# Tuning a nanobody against a Pcc1-like subunit

The target is a KEOPS complex Pcc1-like subunit from Thermoprotei: MSYKALITLELDSGEEAKTVYEAILPEARNMPSERTRAFIIRDGKEIRLTVEADTSSSLRAALNSYLSWLSSIVKTVKYVREVETYGRKNTS

The starting binder is a 119-residue nanobody: EVQLVESGGGLVQPGGSLRLSCAASGRLAKDGAFGWFRQAPGQEREFVALIHGDDDLTDYSDSAKGRFTISRDNAKNTVYLQMNSLKPEDTGVYFCAADVEWGIDFEYWGQGTQVTVSS

Modelled complex:
């Protein structure tokens, strides 16, 4: 028996979603996972992450890790786009 | 090494149906993933359908949902995409993709098969 979760994240635009998607792939590929699997795709403005684990405890741990990574990446992407939009900081 | 070969593309009228096949040569992970993607000229490749895991969990793009069905036959190392109610905007090259090892993203891609929906 396996435990599964689907996480759907809708971003403000397809371009933002593409940027987030491309940023998370290298991190996900470097994550060793013995008891969990994850698969991530982008559909337009949505990023969909499927997580599968052998136990509910492993699923919860994996979800916490992936959600933390997604949150960090989304915050970084939004910050960069915000700086570019308002011009508060030129290039540095 | 895994090679993926798509077939079943062609010219079809709006409202018609096509069944795409993707034959894999090489070892497939029983709990791996397959996907179908498509690309129209001048557009980025876009997600259509995904099937993965031992229990064949599926996911579809919003444009494919309700019209397309992905399935697989593990005994034949083949994945299918049944496309019904085809529209001109479905025109493009359809690619099969596979992840045959533990991974988060598709590692292997086919060369594609052309689908043209036109009157």
């Amino acid at each position: 028996m396996s435990y599964k979760a689907l996480i759907t994240l809708e971003l403000d635009s397809g371009e933002e979603a593409k940027t987030v998607y491309e940023a998370i792939l290298p991190e996900a590929r470097n994550m060793p996972s013995e008891r969990t699997r994850a698969f991530i795709i982008r559909d337009g403005k949505e990023i969909r992450l499927t997580v599968e684990a052998d136990t509910s405890s492993s699923l919860r741990a994996a979800l916490n890790s992936y959600l933390s990574w997604l949150s960090s990446i989304v915050k970084t992407v939004k910050y960069v786009r915000e700086v570019e939009t308002y011009g508060r900081k030129n290039t540095s | 090494e895994v090679q993926l070969v798509e077939s079943g593309g062609g010219l079809v009228q709006p409202g018609g149906s096509l069944r795409l096949s993707c034959a894999a040569s090489g070892r497939l992970a029983k709990d791996g993933a397959f996907g179908w993607f498509r690309q129209a000229p001048g557009q980025e490749r876009e997600f259509v359908a995904l099937i993965h895991g031992d229990d064949d969990l599926t996911d579809y793009s919003d444009s494919a949902k309700g019209r397309f069905t992905i399935s697989r036959d593990n005994a034949k190392n083949t994945v299918y995409l049944q496309m019904n109610s085809l529209k001109p905007e479905d025109t493009g090259v359809y690619f099969c993709a596979a992840d045959v090892e533990w991974g988060i993203d598709f590692e292997y891609w086919g060369q594609g098969t052309q689908v043209t929906v036109s009157s």

The site combines a helical stretch of the target, including Leu25, Ala28 and Arg29, with neighboring strands. These strands display hydrophobic Phe39 and Ile41 among charged residues such as Lys4, Arg37, Arg48 and Glu52.

All structures and binding outcomes here are computational predictions, and none has been measured. Residues are numbered sequentially along each chain, without an antibody numbering scheme. Every replacement is made in the binder, on the running best, which at first is the starting design.

## 1. Position 31

True or false: with asparagine in place of Asp31, the binder is predicted to bind less well? False; it is expected to bind about as well, and the running best stays.

In CDR1, Asp31 lies against target Arg37, forming a salt bridge and a backbone hydrogen bond. Neutral asparagine keeps no steady contact, so this pairing appears dispensable here.

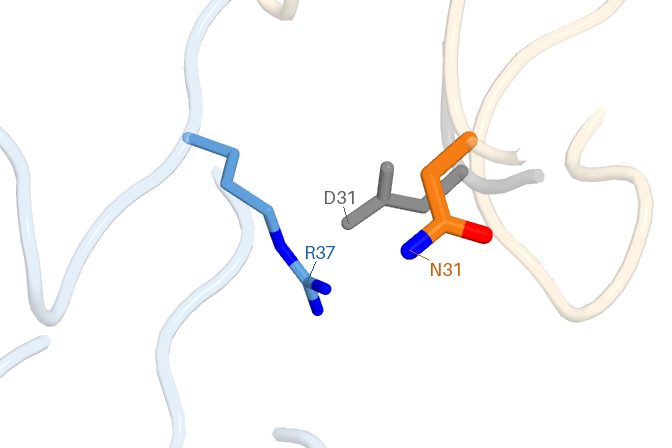
Asparagine in place of Asp31 near target Arg37, with the old side chain gray, the new one orange and target residues blue. Here and below, any dashes link polar atoms that lie close in one sampled model; only those that persist from model to model count as bonds in the text.

## 2. Positions 104 and 106

What do valine in place of Ile104 and glycine in place of Phe106 do to the interaction? They are predicted to loosen it, and both are dropped.

In CDR3, Ile104 rests on target Ala28 and the strand from Ala38 to Ile40, while Phe106 covers target Phe39. The variant has no reliably modelled placement. Losing hydrophobic surface, especially a whole ring, is a plausible cause.

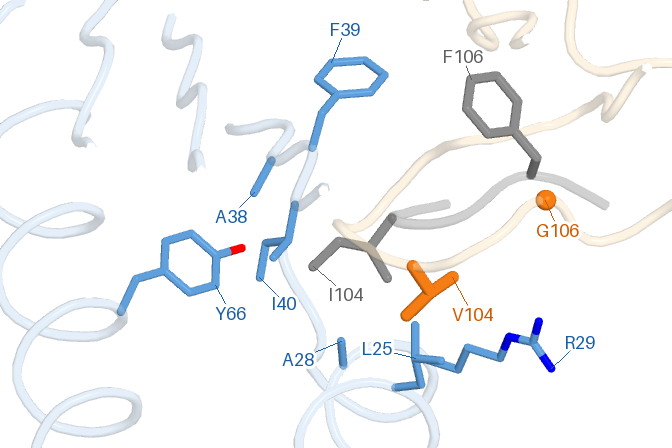
Valine in place of Ile104 and glycine in place of Phe106, with target Ala28, Phe39 and Ile40.

## 3. Positions 102 and 104

Is this a worse binder with arginine in place of Trp102 and valine in place of Ile104? No, it is predicted to bind better, and it becomes the running best.

Arginine lies against target Arg37 as tryptophan did, despite their like charges. The smaller valine keeps target Ala28 and the backbone hydrogen bond to target Ile40. Binder Phe47, Leu57 and Asp59 gain packing, so the nanobody may settle more closely, though neither replacement can claim the credit alone. Valine's acceptance here points to Gly106 as the previous variant's likelier problem.

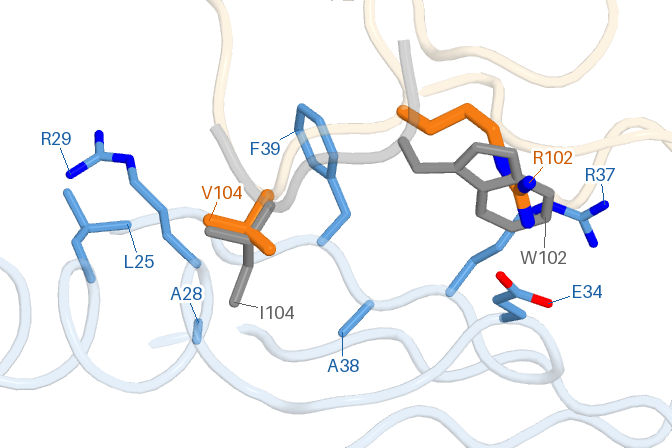
Arginine in place of Trp102 and valine in place of Ile104, with target Ala28, Arg37 and Phe39.

## 4. Positions 31 and 59

Is the variant with asparagine in place of both Asp31 and Asp59 a stronger binder? No, it is predicted to be weaker, and both aspartates stay.

Asn31 still touches target Arg37 but cannot form a salt bridge. In CDR2, Asn59 trades a salt bridge with target Arg48 for a hydrogen bond and loses contact with target Leu6. Since Asn31 alone was tolerated earlier, position 59 is the likelier cause.

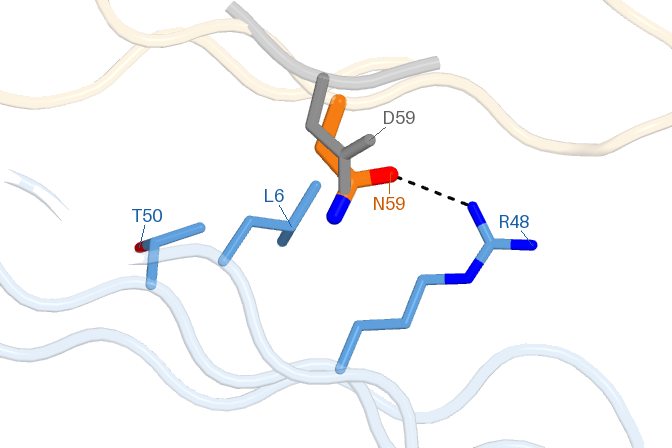
Asparagine in place of Asp59, with target Leu6, Arg48 and Thr50.

## 5. Position 52

Does tryptophan in place of His52 reduce affinity? No, predicted affinity rises, and this variant is the new running best.

The CDR2 histidine packs only against target Phe39. Tryptophan spreads across two target strands, from Arg37 to Phe39 and from Thr50 to Glu52. This single replacement suggests that the sheet rewards a broad, flat ring.

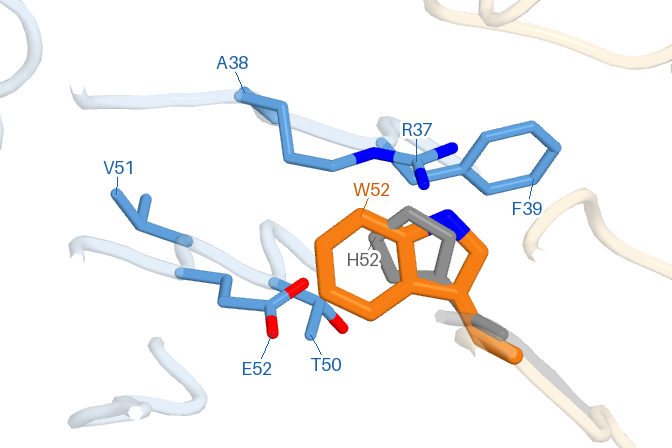
Tryptophan in place of His52, with target Arg37, Phe39, Thr50 and Glu52.

## 6. Positions 102 and 105

Can you tell whether tryptophan in place of Arg102 and glycine in place of Asp105 damage the interface? Yes, modelled binding suffers, so neither is kept.

Tryptophan preserves the packing on target Arg37. In CDR3, Asp105 leans on target Leu25 and forms a salt bridge with target Arg29; glycine does neither and only grazes target Phe39. The binder also shifts position. Losing that hold on the helix may matter, but undoing Arg102 could contribute too.

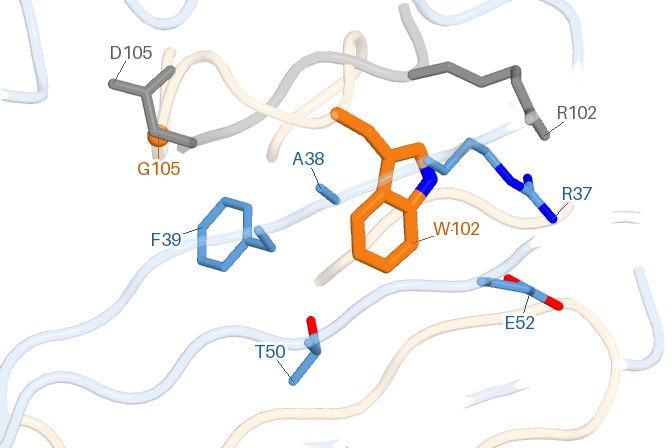
Tryptophan in place of Arg102 and glycine in place of Asp105 near target Arg37 and Phe39, with the old binder laid onto the new pose.

## 7. Position 52

True or false: tyrosine in place of Trp52 weakens predicted binding? False; it comes out about the same, and tryptophan stays.

Tyrosine covers much of the same sheet, including target Phe39 and Thr50, and adds hydrogen bonds to target Arg37 and Glu52. Those bonds may make up for its smaller ring. Either large aromatic seems to suit this spot.

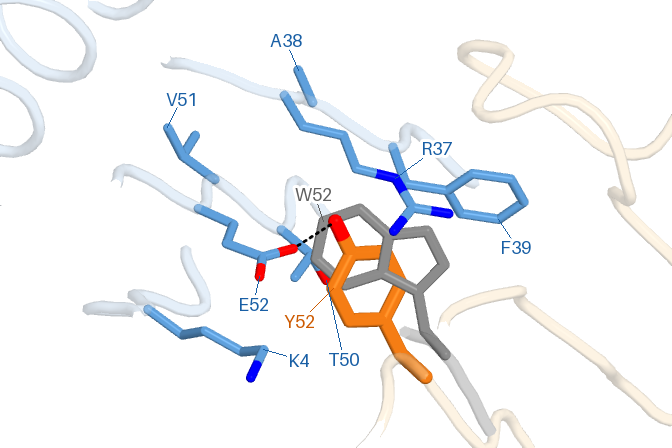
Tyrosine in place of Trp52, with target Arg37, Phe39, Thr50 and Glu52.

## 8. Position 106

What does leucine in place of Phe106 do to the interaction? It loosens it in the model, and phenylalanine stays.

Phe106 now spans target Phe39 and Ile41, whereas leucine reaches only Phe39. Being hydrophobic is apparently not enough, and the ring's shape and reach probably count.

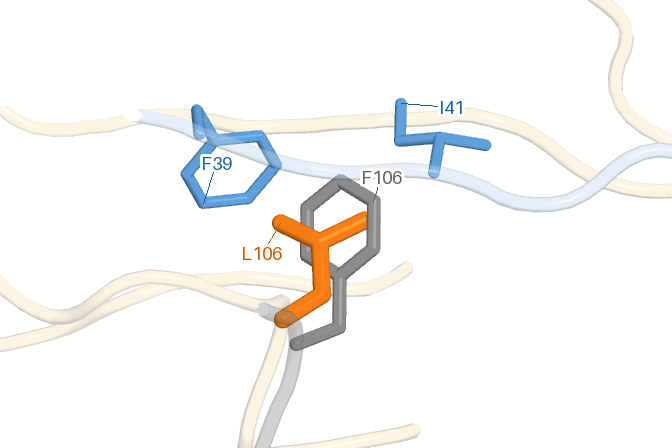
Leucine in place of Phe106, with target Phe39 and Ile41.

## 9. Positions 103 and 105

Does the nanobody become a worse binder with tyrosine in place of Gly103 and isoleucine in place of Asp105? Yes, it is predicted to bind worse, and the pair is dropped.

Gly103 in CDR3 hardly meets the target, while tyrosine lies against target Arg29. Isoleucine packs on target Leu25 and Ala28 but gives up the Arg29 salt bridge. The added packing may not repay that loss, or the loop may need glycine's flexibility.

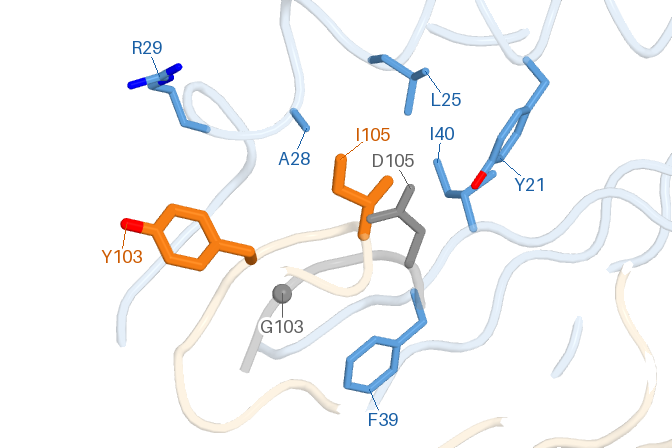
Tyrosine in place of Gly103 and isoleucine in place of Asp105, with target Leu25, Ala28 and Arg29.

## 10. Positions 50 and 55

Do tryptophan in place of Leu50 and asparagine in place of Asp55 make a stronger binder? No, the prediction is weaker, and neither is carried forward.

Both sit in CDR2. Leucine touches target Phe39 and Ile41; tryptophan keeps Phe39 but exchanges Ile41 for target Thr50. Asparagine escapes a like-charge neighbor, target Glu52, yet forfeits the salt bridge to target Lys4. Either loss could be responsible.

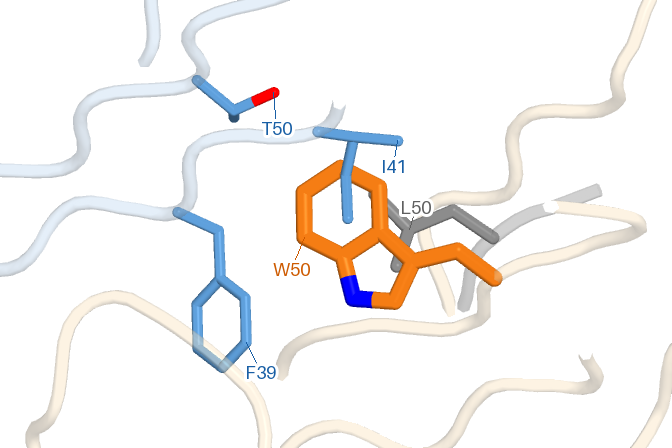
Tryptophan in place of Leu50, with target Phe39, Ile41 and Thr50.

## 11. Position 106

Does tryptophan in place of Phe106 reduce affinity? Yes, predicted affinity falls sharply, and the running best stands.

The larger ring loses the packing on target Phe39 and only brushes target Ile41. With leucine also falling short, this looks like a space that phenylalanine fits closely.

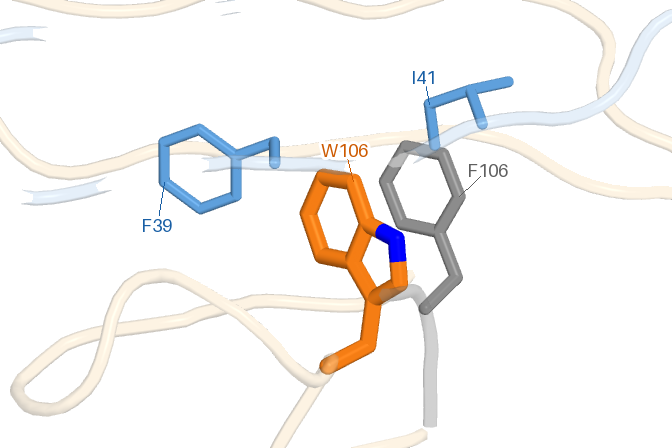
Tryptophan in place of Phe106, with target Phe39 and Ile41.

## 12. Position 105

Can you tell whether phenylalanine in place of Asp105 harms the interface? Yes, computed binding suffers badly, so aspartate stays.

Like isoleucine, the ring packs on target Leu25 and Ala28 but offers target Arg29 no charge. Binder Glu107 pairs with that arginine instead, without rescuing the variant, and binder Phe106 loses target Ile41. Bulk here may disturb how CDR3 sits.

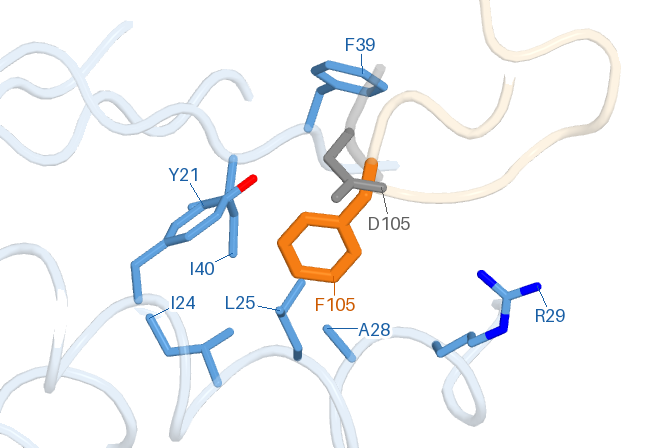
Phenylalanine in place of Asp105, with target Leu25, Ala28 and Arg29.

## 13. Positions 103 and 106

True or false: with asparagine in place of Gly103 and tyrosine in place of Phe106, predicted binding declines? True, and by a lot, so both are discarded.

Asparagine, like glycine, makes only glancing contact. Tyrosine keeps target Phe39 but loses target Ile41. Its hydroxyl may be unwelcome on this hydrophobic patch, though the loss of glycine could share the blame.

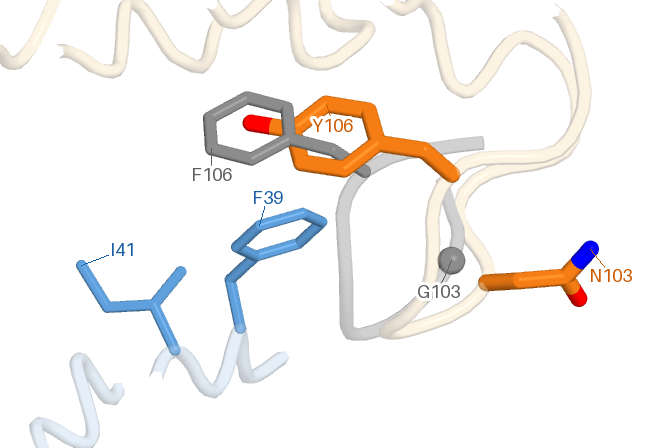
Asparagine in place of Gly103 and tyrosine in place of Phe106, with target Phe39 and Ile41.

## 14. Positions 104 and 105

What do leucine in place of Val104 and glutamate in place of Asp105 do to the interaction? They are expected to loosen it, and neither is kept.

Leucine touches more of the target strand but loses the backbone hydrogen bond to target Ile40. Glutamate retains the salt bridge with target Arg29 but leaves target Leu25. Preserving chemical type is insufficient here, perhaps because longer side chains displace the loop.

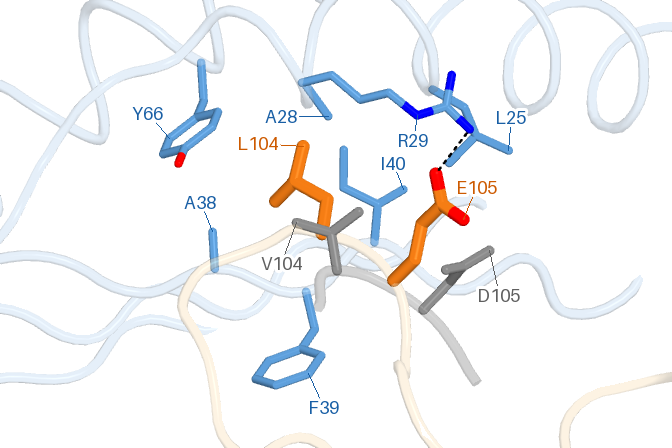
Leucine in place of Val104 and glutamate in place of Asp105, with target Leu25, Arg29 and Ile40.

## 15. Positions 57 and 101

Is the binder worse with arginine in place of Leu57 and glycine in place of Glu101? No, it is predicted to bind better, and it takes over as the running best.

In CDR2, leucine packs on target Lys4 and Thr50. Arginine instead forms a salt bridge with target Glu52, despite sitting near the positive Lys4. Position 101 in CDR3 has no steady contact either way. The new bridge is an appealing explanation, but glycine could also help by relaxing the loop.

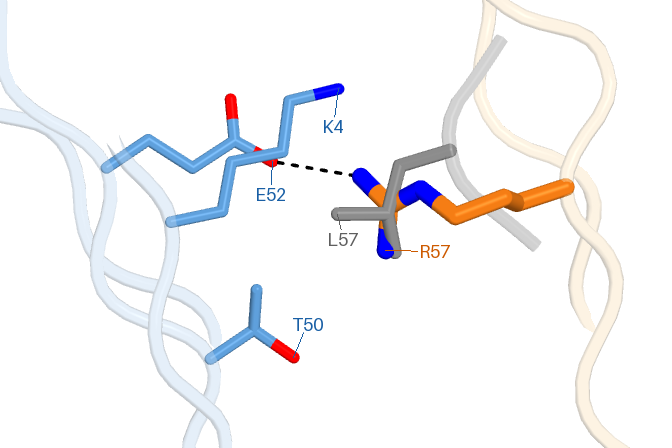
Arginine in place of Leu57, with target Lys4, Thr50 and Glu52.

## 16. Positions 33 and 105

Is the variant with isoleucine in place of Ala33 and asparagine in place of Asp105 stronger? No, it is predicted to be about equivalent, and the running best is unchanged.

Ala33 in CDR1 has no steady contact at this stage, whereas isoleucine reaches target Arg37 and Phe39. Asparagine keeps target Leu25 and has a hydrogen bond to target Arg29 instead of the salt bridge. A gain and a loss may be cancelling.

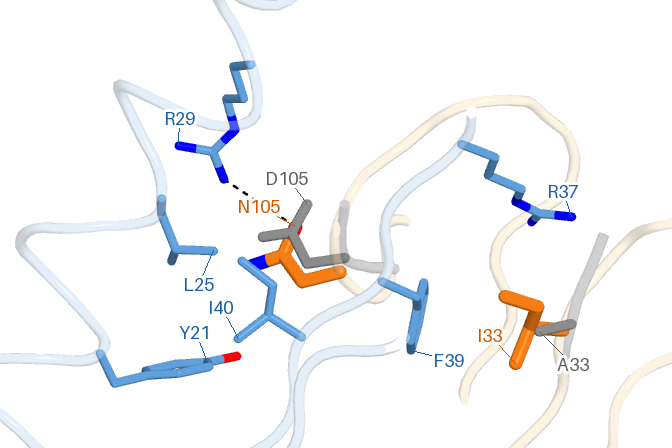
Isoleucine in place of Ala33 and asparagine in place of Asp105, with target Leu25, Arg29, Arg37 and Phe39.

## 17. Position 105

Does asparagine in place of Asp105, on its own, reduce affinity? Yes, predicted affinity drops steeply, and aspartate stays.

Asparagine still rests on target Leu25, but it hydrogen-bonds to target Tyr21 and leaves target Arg29. Because the two side chains are so similar in size, charge is probably the important difference. The comparison also suggests that Ile33 compensates in the previous variant.

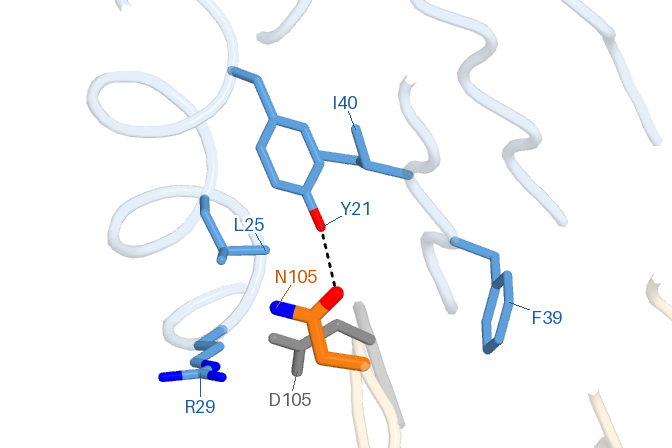
Asparagine in place of Asp105, with target Tyr21, Leu25 and Arg29.

## What the predictions favor

The best design overall comes from variant 15 and carries Trp52, Arg57, Gly101, Arg102 and Val104: EVQLVESGGGLVQPGGSLRLSCAASGRLAKDGAFGWFRQAPGQEREFVALIWGDDDRTDYSDSAKGRFTISRDNAKNTVYLQMNSLKPEDTGVYFCAADVGRGVDFEYWGQGTQVTVSS

It is predicted to bind far better than the starting design, with moderate confidence in the modelled interface.

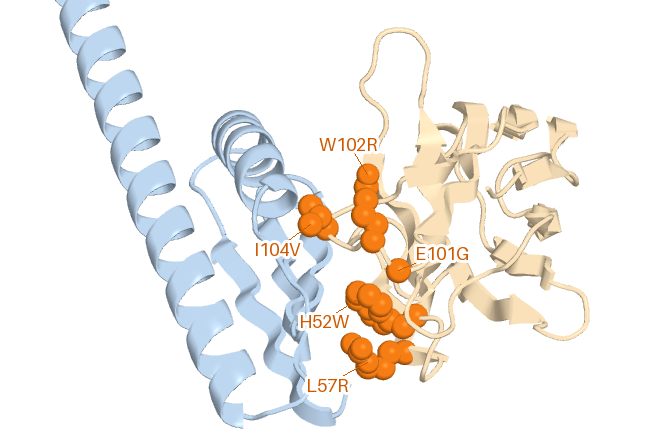
The final complex, with the target pale blue, the binder pale orange and side chains that differ from the start as orange spheres.

The predictions favor covering target Phe39 and Ile41 with well-fitted hydrophobic side chains: phenylalanine at binder position 106, alongside Leu50 and Phe47. Binder position 52 prefers a large aromatic, tryptophan or tyrosine, over target Phe39 and Thr50. A compact Val104 accompanies backbone pairing with target Ala38 and Ile40.

Around that core, they favor matched charges. Binder Asp105 has the clearest support, meeting target Arg29 while resting on Leu25. The pairings of binder Asp59 with target Arg48, binder Asp55 with target Lys4 and binder Arg57 with target Glu52 are less certain, since each was changed only alongside another replacement.

They disfavor resizing Phe106 and making Asp105 neutral or bulky. More tentatively, they argue against replacing Gly103 or enlarging the side chains at binder positions 50 and 104.